Our target was the UPF0235 protein OCAR_4310/OCA5_c02140.

Its sequence: MTDPWRYATHGVMVAVRVTPRGGRDAVDGIEMLANGKSVVKVRVRVAAEGGEANRAVTELFAGLLRVPKSKVKVASGVTSRIKQIAIEGDPKQLGEALKAATSIES

The starting nanobody, numbered sequentially along the chain: QVQLVESGGGLVRTGGSLRLSCAASGSTSSIILRKWYRQAPGLQREWIATILDSGRTGYASSVEGRFTGSRENEETVYLYLNNLEPEDTAVYYCEVHVAGSRKGYWGQGTQVTVSS

Structure prediction before any mutation:
């Protein structure tokens, strides 16, 4: 099973699928895509367009992982519902935090 | 700001069951997830369950199959403790993560005591 994040020298890169107009900002777990890759599913209240969705996603991950907002950015997919979110920090600690915050394993 | 109150702890015999609740007040719409931890005397706090806003859950191996978490609404989540053993004796804590914040919010805990 492939985690929806990759380790990098300075942090992690997380694959995320964003559902706009989702009623609230929330993490909904992990979803397997048709191509066999995984994403973290998130909902945001705001519409898909404009910088508000990207800001809502970065704030969601900052709160999820308890890191400063300045250490979370949209690395790719700025106008796409599939985004890559870069999170700066210790890769091992961030990976463990992501598992604990999104884990739905038995 | 979020305040949390755990409740539902008590004294129960081995094999018994309890339902713990974690009630949040304040800015509950900003809650991303809730986690359950426990702390037995002389030990460090142990993560035991995560409950996402979607209602999906994950568990530590030490409790999987016996404990079940559920989300009732924005304010309240439950943890059902089944087939309790003396080793489950601990103070049980609820913690929340809030969007945009590094601050952790914890309750004061609820005591669970399992007698043989």
């Amino acid at each position: 099973m492939t985690d929806p994040w990759r380790y990098a020298t300075h942090g992690v890169m997380v694959a995320v699928r964003v559902t706009p107009r989702g009623g609230r900002d929330a993490v909904d777990g992990i979803e397997m895509l048709a191509n066999g890759k995984s994403v973290v599913k998130v909902r945001v209240r705001v519409a898909a367009e404009g910088g508000e969705a990207n800001r809502a996603v970065t704030e969601l991950f900052a709160g999820l992982l308890r890191v400063p907002k300045s250490k979370v950015k949209v690395a790719s997919g700025v106008t796409s519902r599939i985004k890559q979110i870069a999170i700066e920090g210790d890769p091992k600690q961030l990976g463990e935090a992501l598992k604990a915050a999104t884990s739905i394993e038995s | 700001q979020v305040q949390l109150v755990e409740s539902g702890g008590g004294l129960v015999r081995t094999g018994g069951s309890l339902r713990l609740s974690c009630a949040a007040s304040g800015s509950t719409s900003s809650i991303i997830l809730r986690k359950w931890y426990r702390q037995a005397p002389g030990l460090q706090r142990e993560w035991i369950a995560t409950i996402l806003d979607s209602g999906r859950t994950g568990y530590a191996s030490s409790v999987e199959g016996r404990f079940t978490g559920s989300r009732e609404n924005e304010e309240t989540v439950y943890l059902y403790l089944n087939n309790l053993e003396p080793e489950d004796t601990a103070v049980y804590y609820c913690e929340v993560h809030v969007a945009g914040s590094r601050k952790g919010y914890w309750g004061q805990g609820t005591q669970v005591t399992v007698s043989s």

Every structure and outcome here was computed rather than measured, and each effect came from comparing predicted interfaces.

We begin in the binder's CDR2 with T50Y. The original threonine hydrogen-bonded to the backbone of target A100. Once tyrosine was in the sequence, predicted affinity was lower. The variant could not be placed reliably on the target, so it had no new contacts to inspect. Presumably a short hydroxyl side chain reached that backbone in a way the long ring could not.

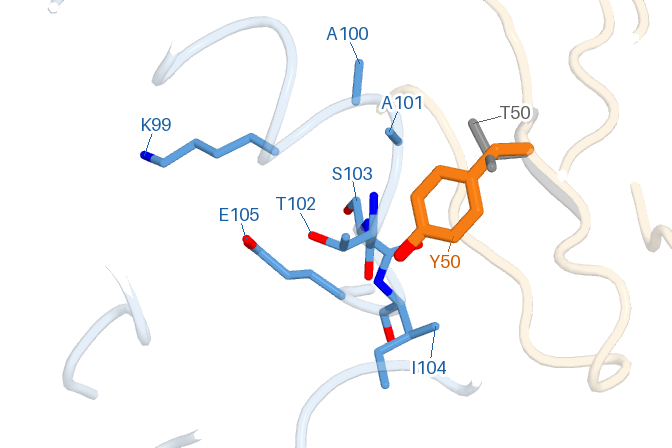
T50Y near target A100, laid onto the earlier pose, with the old side chain in gray, the new one in orange and target residues in blue. Throughout, dashed lines are the polar contacts of just the one model drawn; some don't hold up in repeat predictions, and the text doesn't count them.

Over in CDR3 came G100L/S101D. The glycine made a backbone-to-backbone hydrogen bond with target E59, while the serine only grazed target A62, G63 and R66. Predicted binding moved downward, and the binding mode became uncertain. Leucine may have restricted the loop, or aspartate may have been unwelcome near the acidic target E59, but this pair could not separate those ideas.

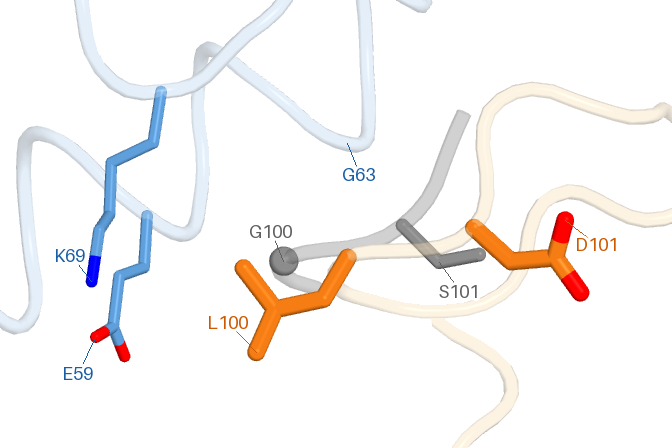
G100L/S101D with target E59, G63 and K69.

G58S gave a side chain to a CDR2 glycine that lay lightly against target S103 and I104. Its predicted effect on binding was unfavorable, and no dependable pose emerged. Such faint contacts explain little, though glycine may have allowed a close approach or a backbone shape that serine did not.

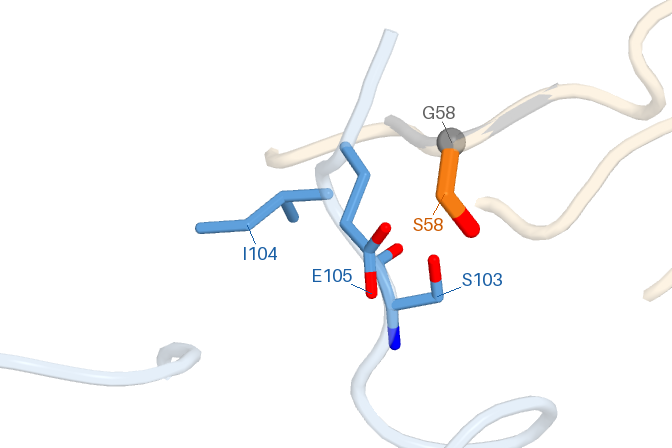
G58S on the earlier pose, beside target S103, I104 and E105.

Now consider S29Y/R56A. In CDR1, S29 made backbone hydrogen bonds with target R24 and R45. In CDR2, R56 bonded to the backbone of target D28 and rested against target I104. Modelled binding went down, leaving the complex poorly defined. Alanine could not have supplied arginine's reach, but the tyrosine might equally have disturbed CDR1.

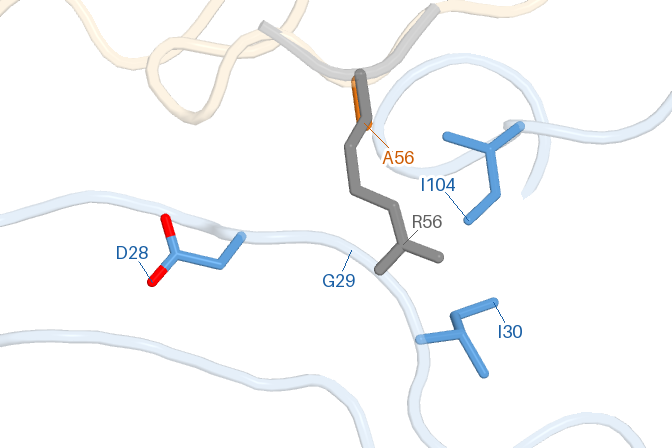
R56A on the earlier pose, with target D28 and I104.

G58L put a hydrophobic side chain on the glycine that skimmed target S103 and I104. This variant was predicted to bind less strongly, and it found no convincing placement. With a small polar residue and a larger greasy one both faring worse, the likely problem was having a side chain there at all.

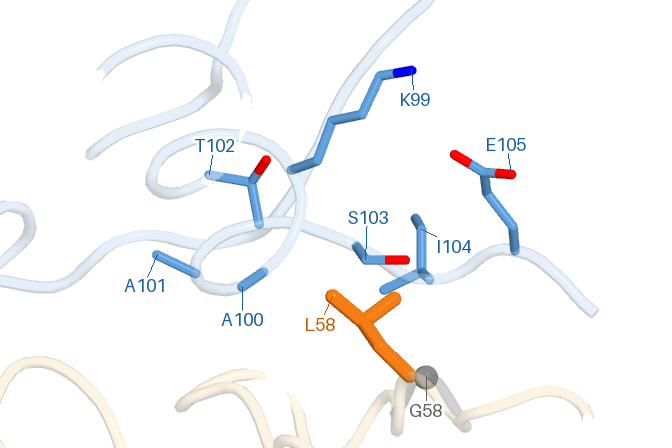
G58L on the earlier pose, along target K99 through E105.

R102Q/Y105F changed two CDR3 residues. The arginine lay against target R66, V67 and P68, and the tyrosine just brushed target R66. In silico, affinity was on par with the best design so far, which remained the starting sequence. Glutamine kept the same three packing partners, while phenylalanine made no lasting contact. Elsewhere, binder D53 lost its packing on target A26 and its salt bridge to target R43. Apparently neither the arginine's charge nor the tyrosine's hydroxyl was essential.

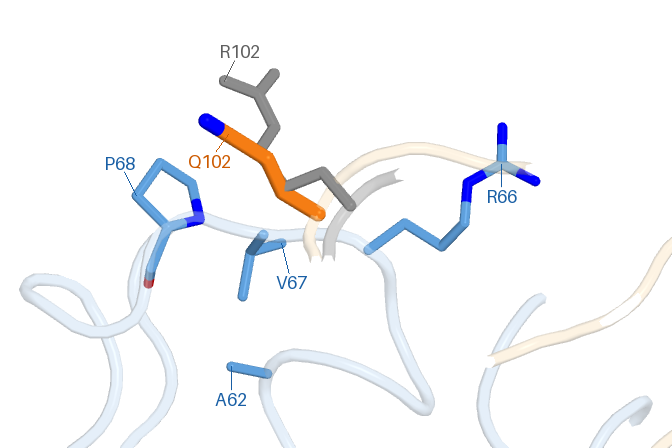
R102Q with target A62, R66, V67 and P68.

T50K returned to the threonine that bonded to the backbone of target A100. With lysine in place, affinity was expected to be lower, and the pose was unresolved. Lysine can donate hydrogen bonds, as tyrosine can, but both are much longer than threonine. That suggested the site needed its donor at short range.

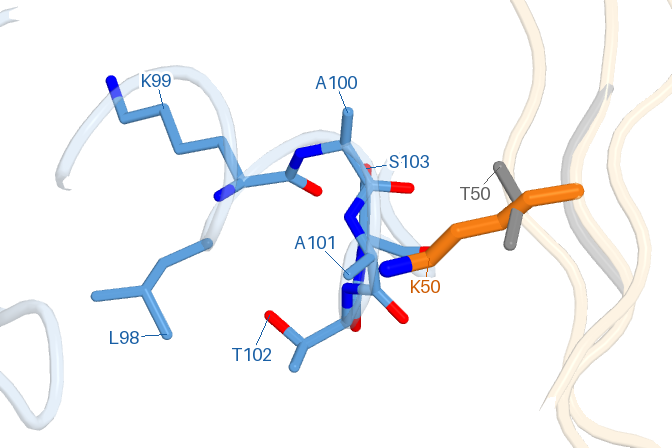
T50K on the earlier pose, near target K99, A100 and A101.

E95R reversed the charge of a CDR3 glutamate that formed a salt bridge with target R66. The predicted direction for binding was downward, with no trustworthy complex to examine. The simplest reading is that an attraction had become a repulsion between two arginines.

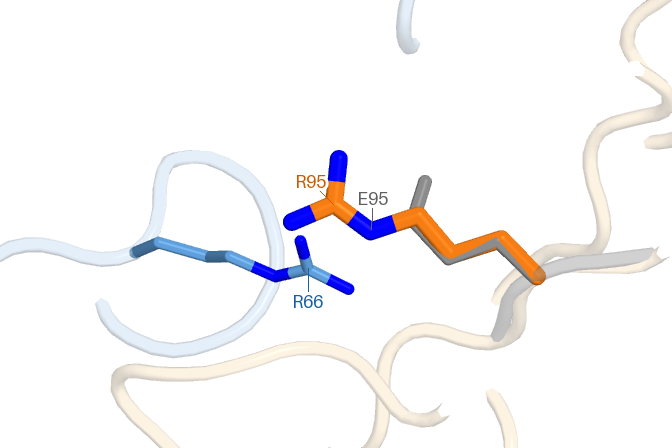
E95R on the earlier pose, with target R66.

S101D was then tried alone, replacing the serine that made glancing contact with target A62, G63 and R66. The computed effect was unfavorable, and the binder had no settled position. So aspartate was enough to hurt without G100L, whose own effect remained unknown. Repulsion from target E59 was a possible cause, though the serine's contacts did not establish it.

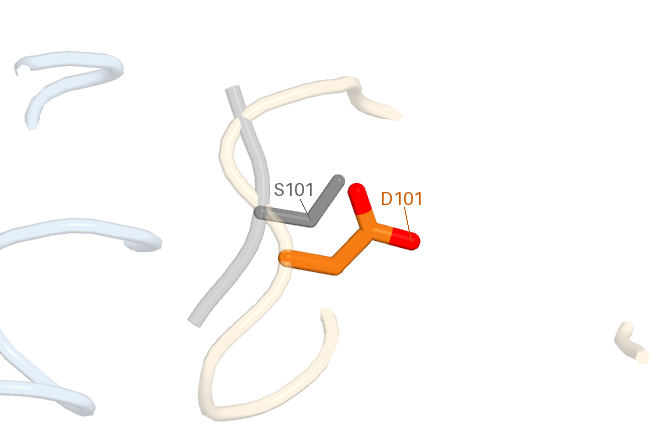
S101D, with no target residue close enough to be drawn.

S54A removed the hydroxyl from a CDR2 serine that sat against target D28. Predicted binding went down, and the docking became unreliable. A polar group may have suited that acidic neighbor better than a methyl did, although the serine had shown only packing there, with no hydrogen bond.

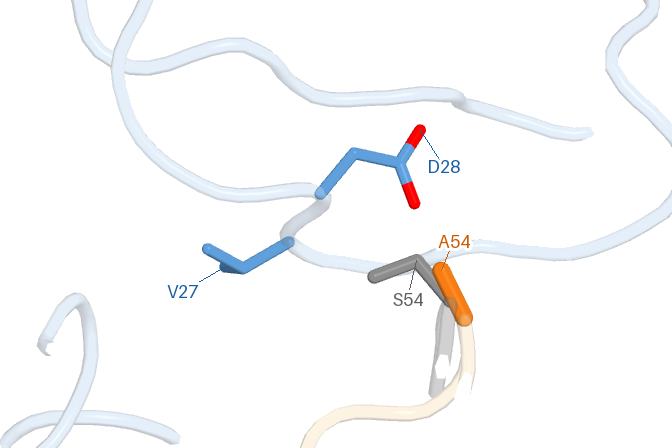
S54A beside target V27 and D28.

Further along CDR2, Y59R replaced a tyrosine that scarcely reached target E105. By the prediction, this variant bound more strongly. Arginine packed against target E105 and formed a salt bridge with it, so a long, positive side chain had probably turned a passing contact into a useful one. Binder W47 also gained packing on target A100, and binder L52 on target D28. Against that, binder D53 lost contact with target A26, and binder E64 came near the similarly charged target E105. Y59R was carried forward in the new best design so far.

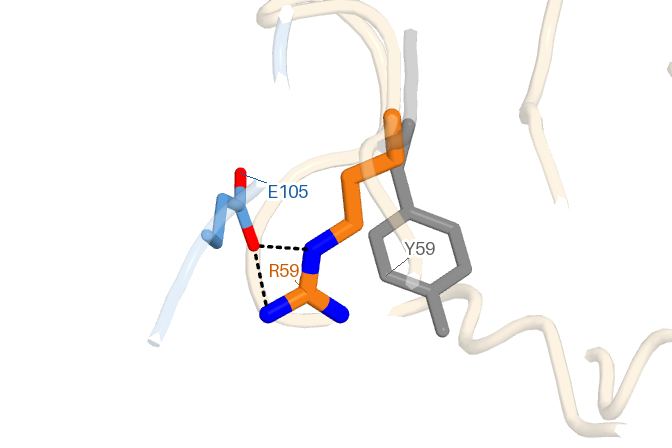
Y59R with target E105.

On that background came D53W/G58N. The CDR2 aspartate packed against target R24 and made salt bridges to target R24 and R43, while the glycine lightly touched target S103, I104 and E105. Computed affinity fell far below the best design so far, and no credible pose remained. Tryptophan removed the charge that paired with two arginines, and position 58 had already resisted substitution, so either mutation could have contributed.

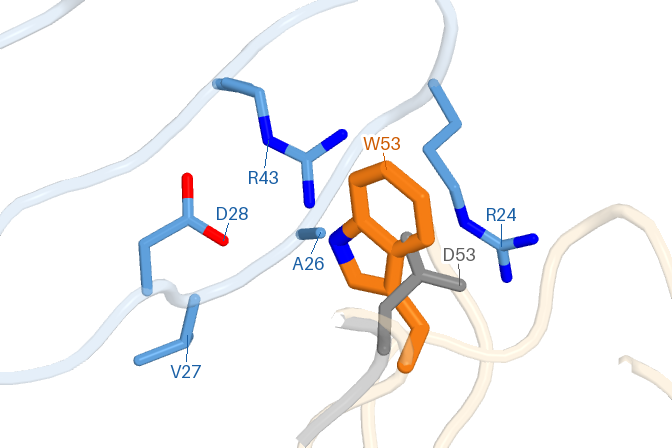
D53W on the earlier pose, with target R24, D28 and R43.

In S29L/L52W, the serine had a backbone hydrogen bond to target R24, and the CDR2 leucine nestled against target V27, D28 and I104. Once both mutations were in, predicted affinity was much lower and the binder's placement was unclear. Tryptophan may have overfilled the leucine's space. However, both variants that changed S29 had now fared worse, each with a second mutation, so the cause stayed open.

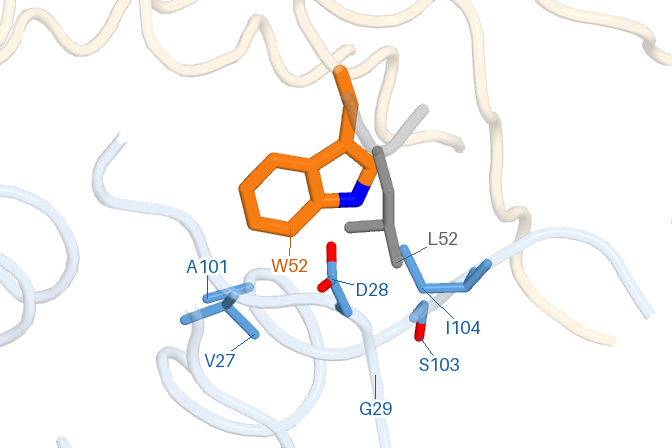
L52W with target V27, D28 and I104.

I32Y altered a CDR1 isoleucine that sat in a largely hydrophobic patch of target A26, V27, L60, G63 and L64. Predicted binding moved sharply upward. Tyrosine packed against target A26, L60 and L64. That was a shorter list of partners, so the benefit may have come from how well the flat ring fitted, or from adjustments around it. Binder K35 gained packing on target A100, and binder R102 on target A62, while binder L33 left target L64. Near target R24, binder R71 no longer presented a like charge, but binder E74 lost its salt bridge. I32Y joined Y59R in the best design so far.

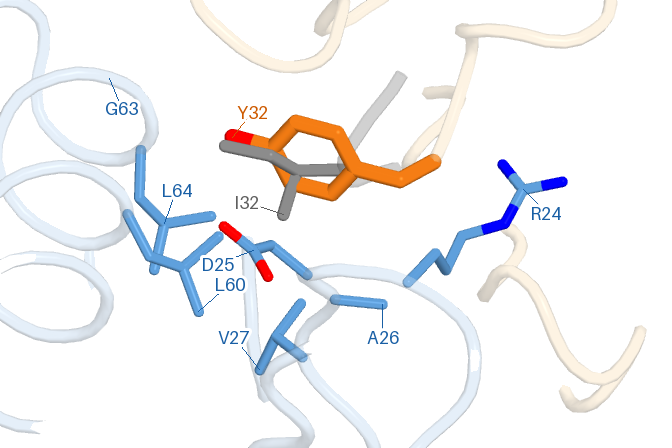
I32Y among target A26, V27, L60, G63 and L64.

Nearby in CDR1, S30E replaced a serine that had only marginal contact with target R24. The modelled effect on binding was unfavorable. Yet the glutamate formed a salt bridge with target R45, and the contacts do not explain the decline. An exposed ion pair may simply not repay the cost of shedding water and fixing a flexible side chain.

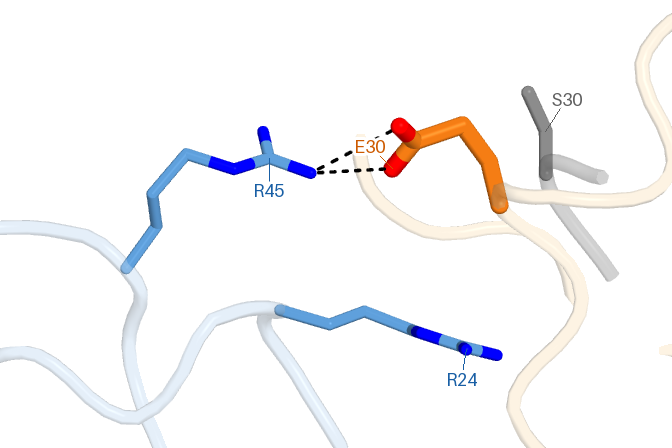
S30E with target R24 and R45.

Back in CDR3 we had A99G/K103P. The alanine had no consistent target contact, and the lysine made a backbone hydrogen bond with target R66. Predicted binding went up. Glycine now grazed target D25 and L60, proline packed against target R66, and binder S101 gained packing on target E59. There were apparent costs too. Binder R56 lost its bond to the backbone of target D28 and approached the positive target K41, binder D53 neared the negative target D28, and binder R102 left target A62.

Glycine loosens a backbone and proline stiffens it, so together they may have reshaped the loop. Removing a positive charge near target R66 could also have helped. Neither mutation was tested alone, and both were carried forward.

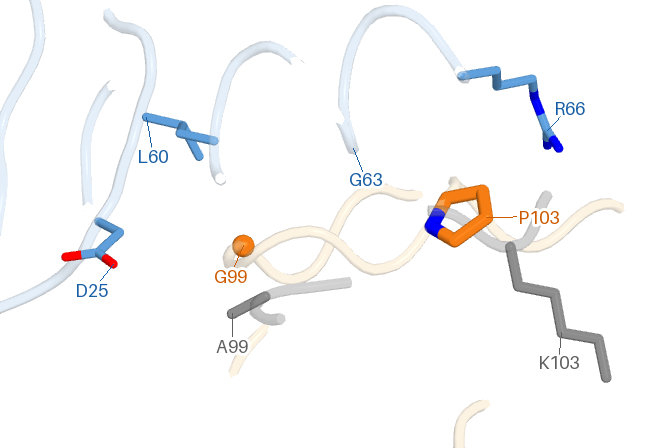
A99G/K103P with target D25, L60, G63 and R66.

S30G/G58L changed two residues with slight contacts, the serine with target R24 and the glycine with target S103, I104 and E105. This variant was predicted to bind far less strongly than the best design so far, and its pose could not be pinned down. G58L had already hurt on its own, making it a likely contributor, although S30G might have added to the loss.

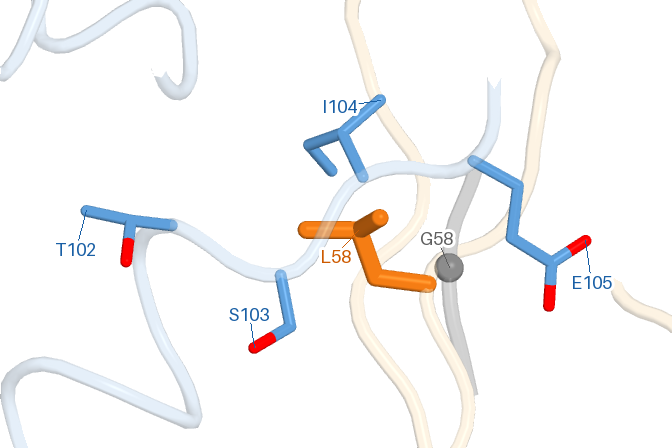
G58L on the earlier pose, beside target T102, S103, I104 and E105.

Y32W/G58Y enlarged both the tyrosine, now lying against target A26, V27 and L60, and the glycine bordering target S103, I104 and E105. In silico, affinity declined steeply relative to the best design so far, with no well-defined complex. Tryptophan might have been too large for the patch, but every variant that replaced G58 had fared worse, so this was no clean test of position 32.

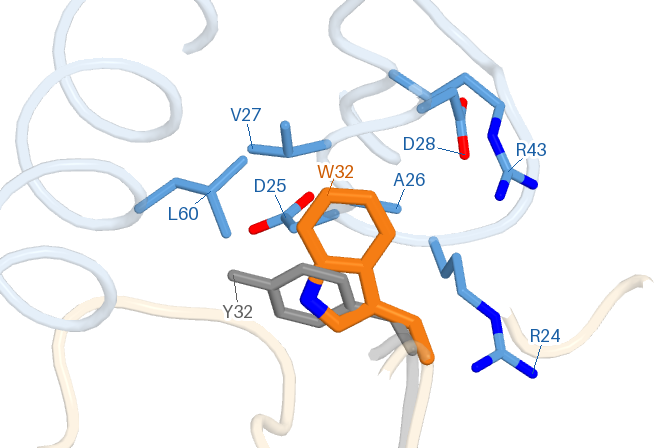
Y32W on the earlier pose, with target A26, V27 and L60.

The best design overall therefore carried I32Y/Y59R/A99G/K103P. It had a confidently modelled interface and was predicted to bind far better than the starting nanobody.

Its sequence: QVQLVESGGGLVRTGGSLRLSCAASGSTSSIYLRKWYRQAPGLQREWIATILDSGRTGRASSVEGRFTGSRENEETVYLYLNNLEPEDTAVYYCEVHVGGSRPGYWGQGTQVTVSS

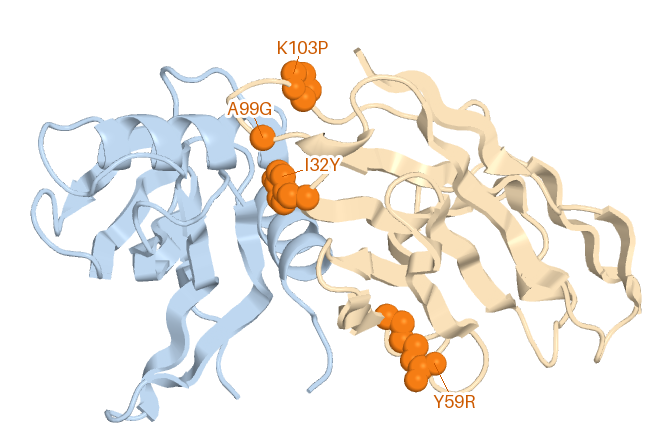
The final complex, with the target in pale blue, the binder in pale orange and the side chains that differ from the start as orange spheres.

So what did this target want from a binder? The predictions favored tyrosine at binder position 32, against the hydrophobic patch of target A26, V27 and L60. Around it they favored complementary charges, with binder R59 facing target E105, binder E95 facing target R66, and binder D53 facing target R24 and R43. They also favored a short hydrogen-bond donor, binder T50, at the backbone of target A100, along with serine at binder position 54 and the G99 and P103 pair in CDR3. Binder L52 and R56 packed against target I104, and the CDR1 backbone held target R24, though those contacts were never tested singly.

The predictions argued against replacing binder G58, putting long side chains at position 50, reversing the charge at 95, or adding an acid at 30 or 101. Tryptophan at 32, 52 or 53 appeared only in paired variants that fared much worse, so it deserves caution. And a new salt bridge was no guarantee, since predicted binding rose with the one at binder position 59 and fell with the one at 30.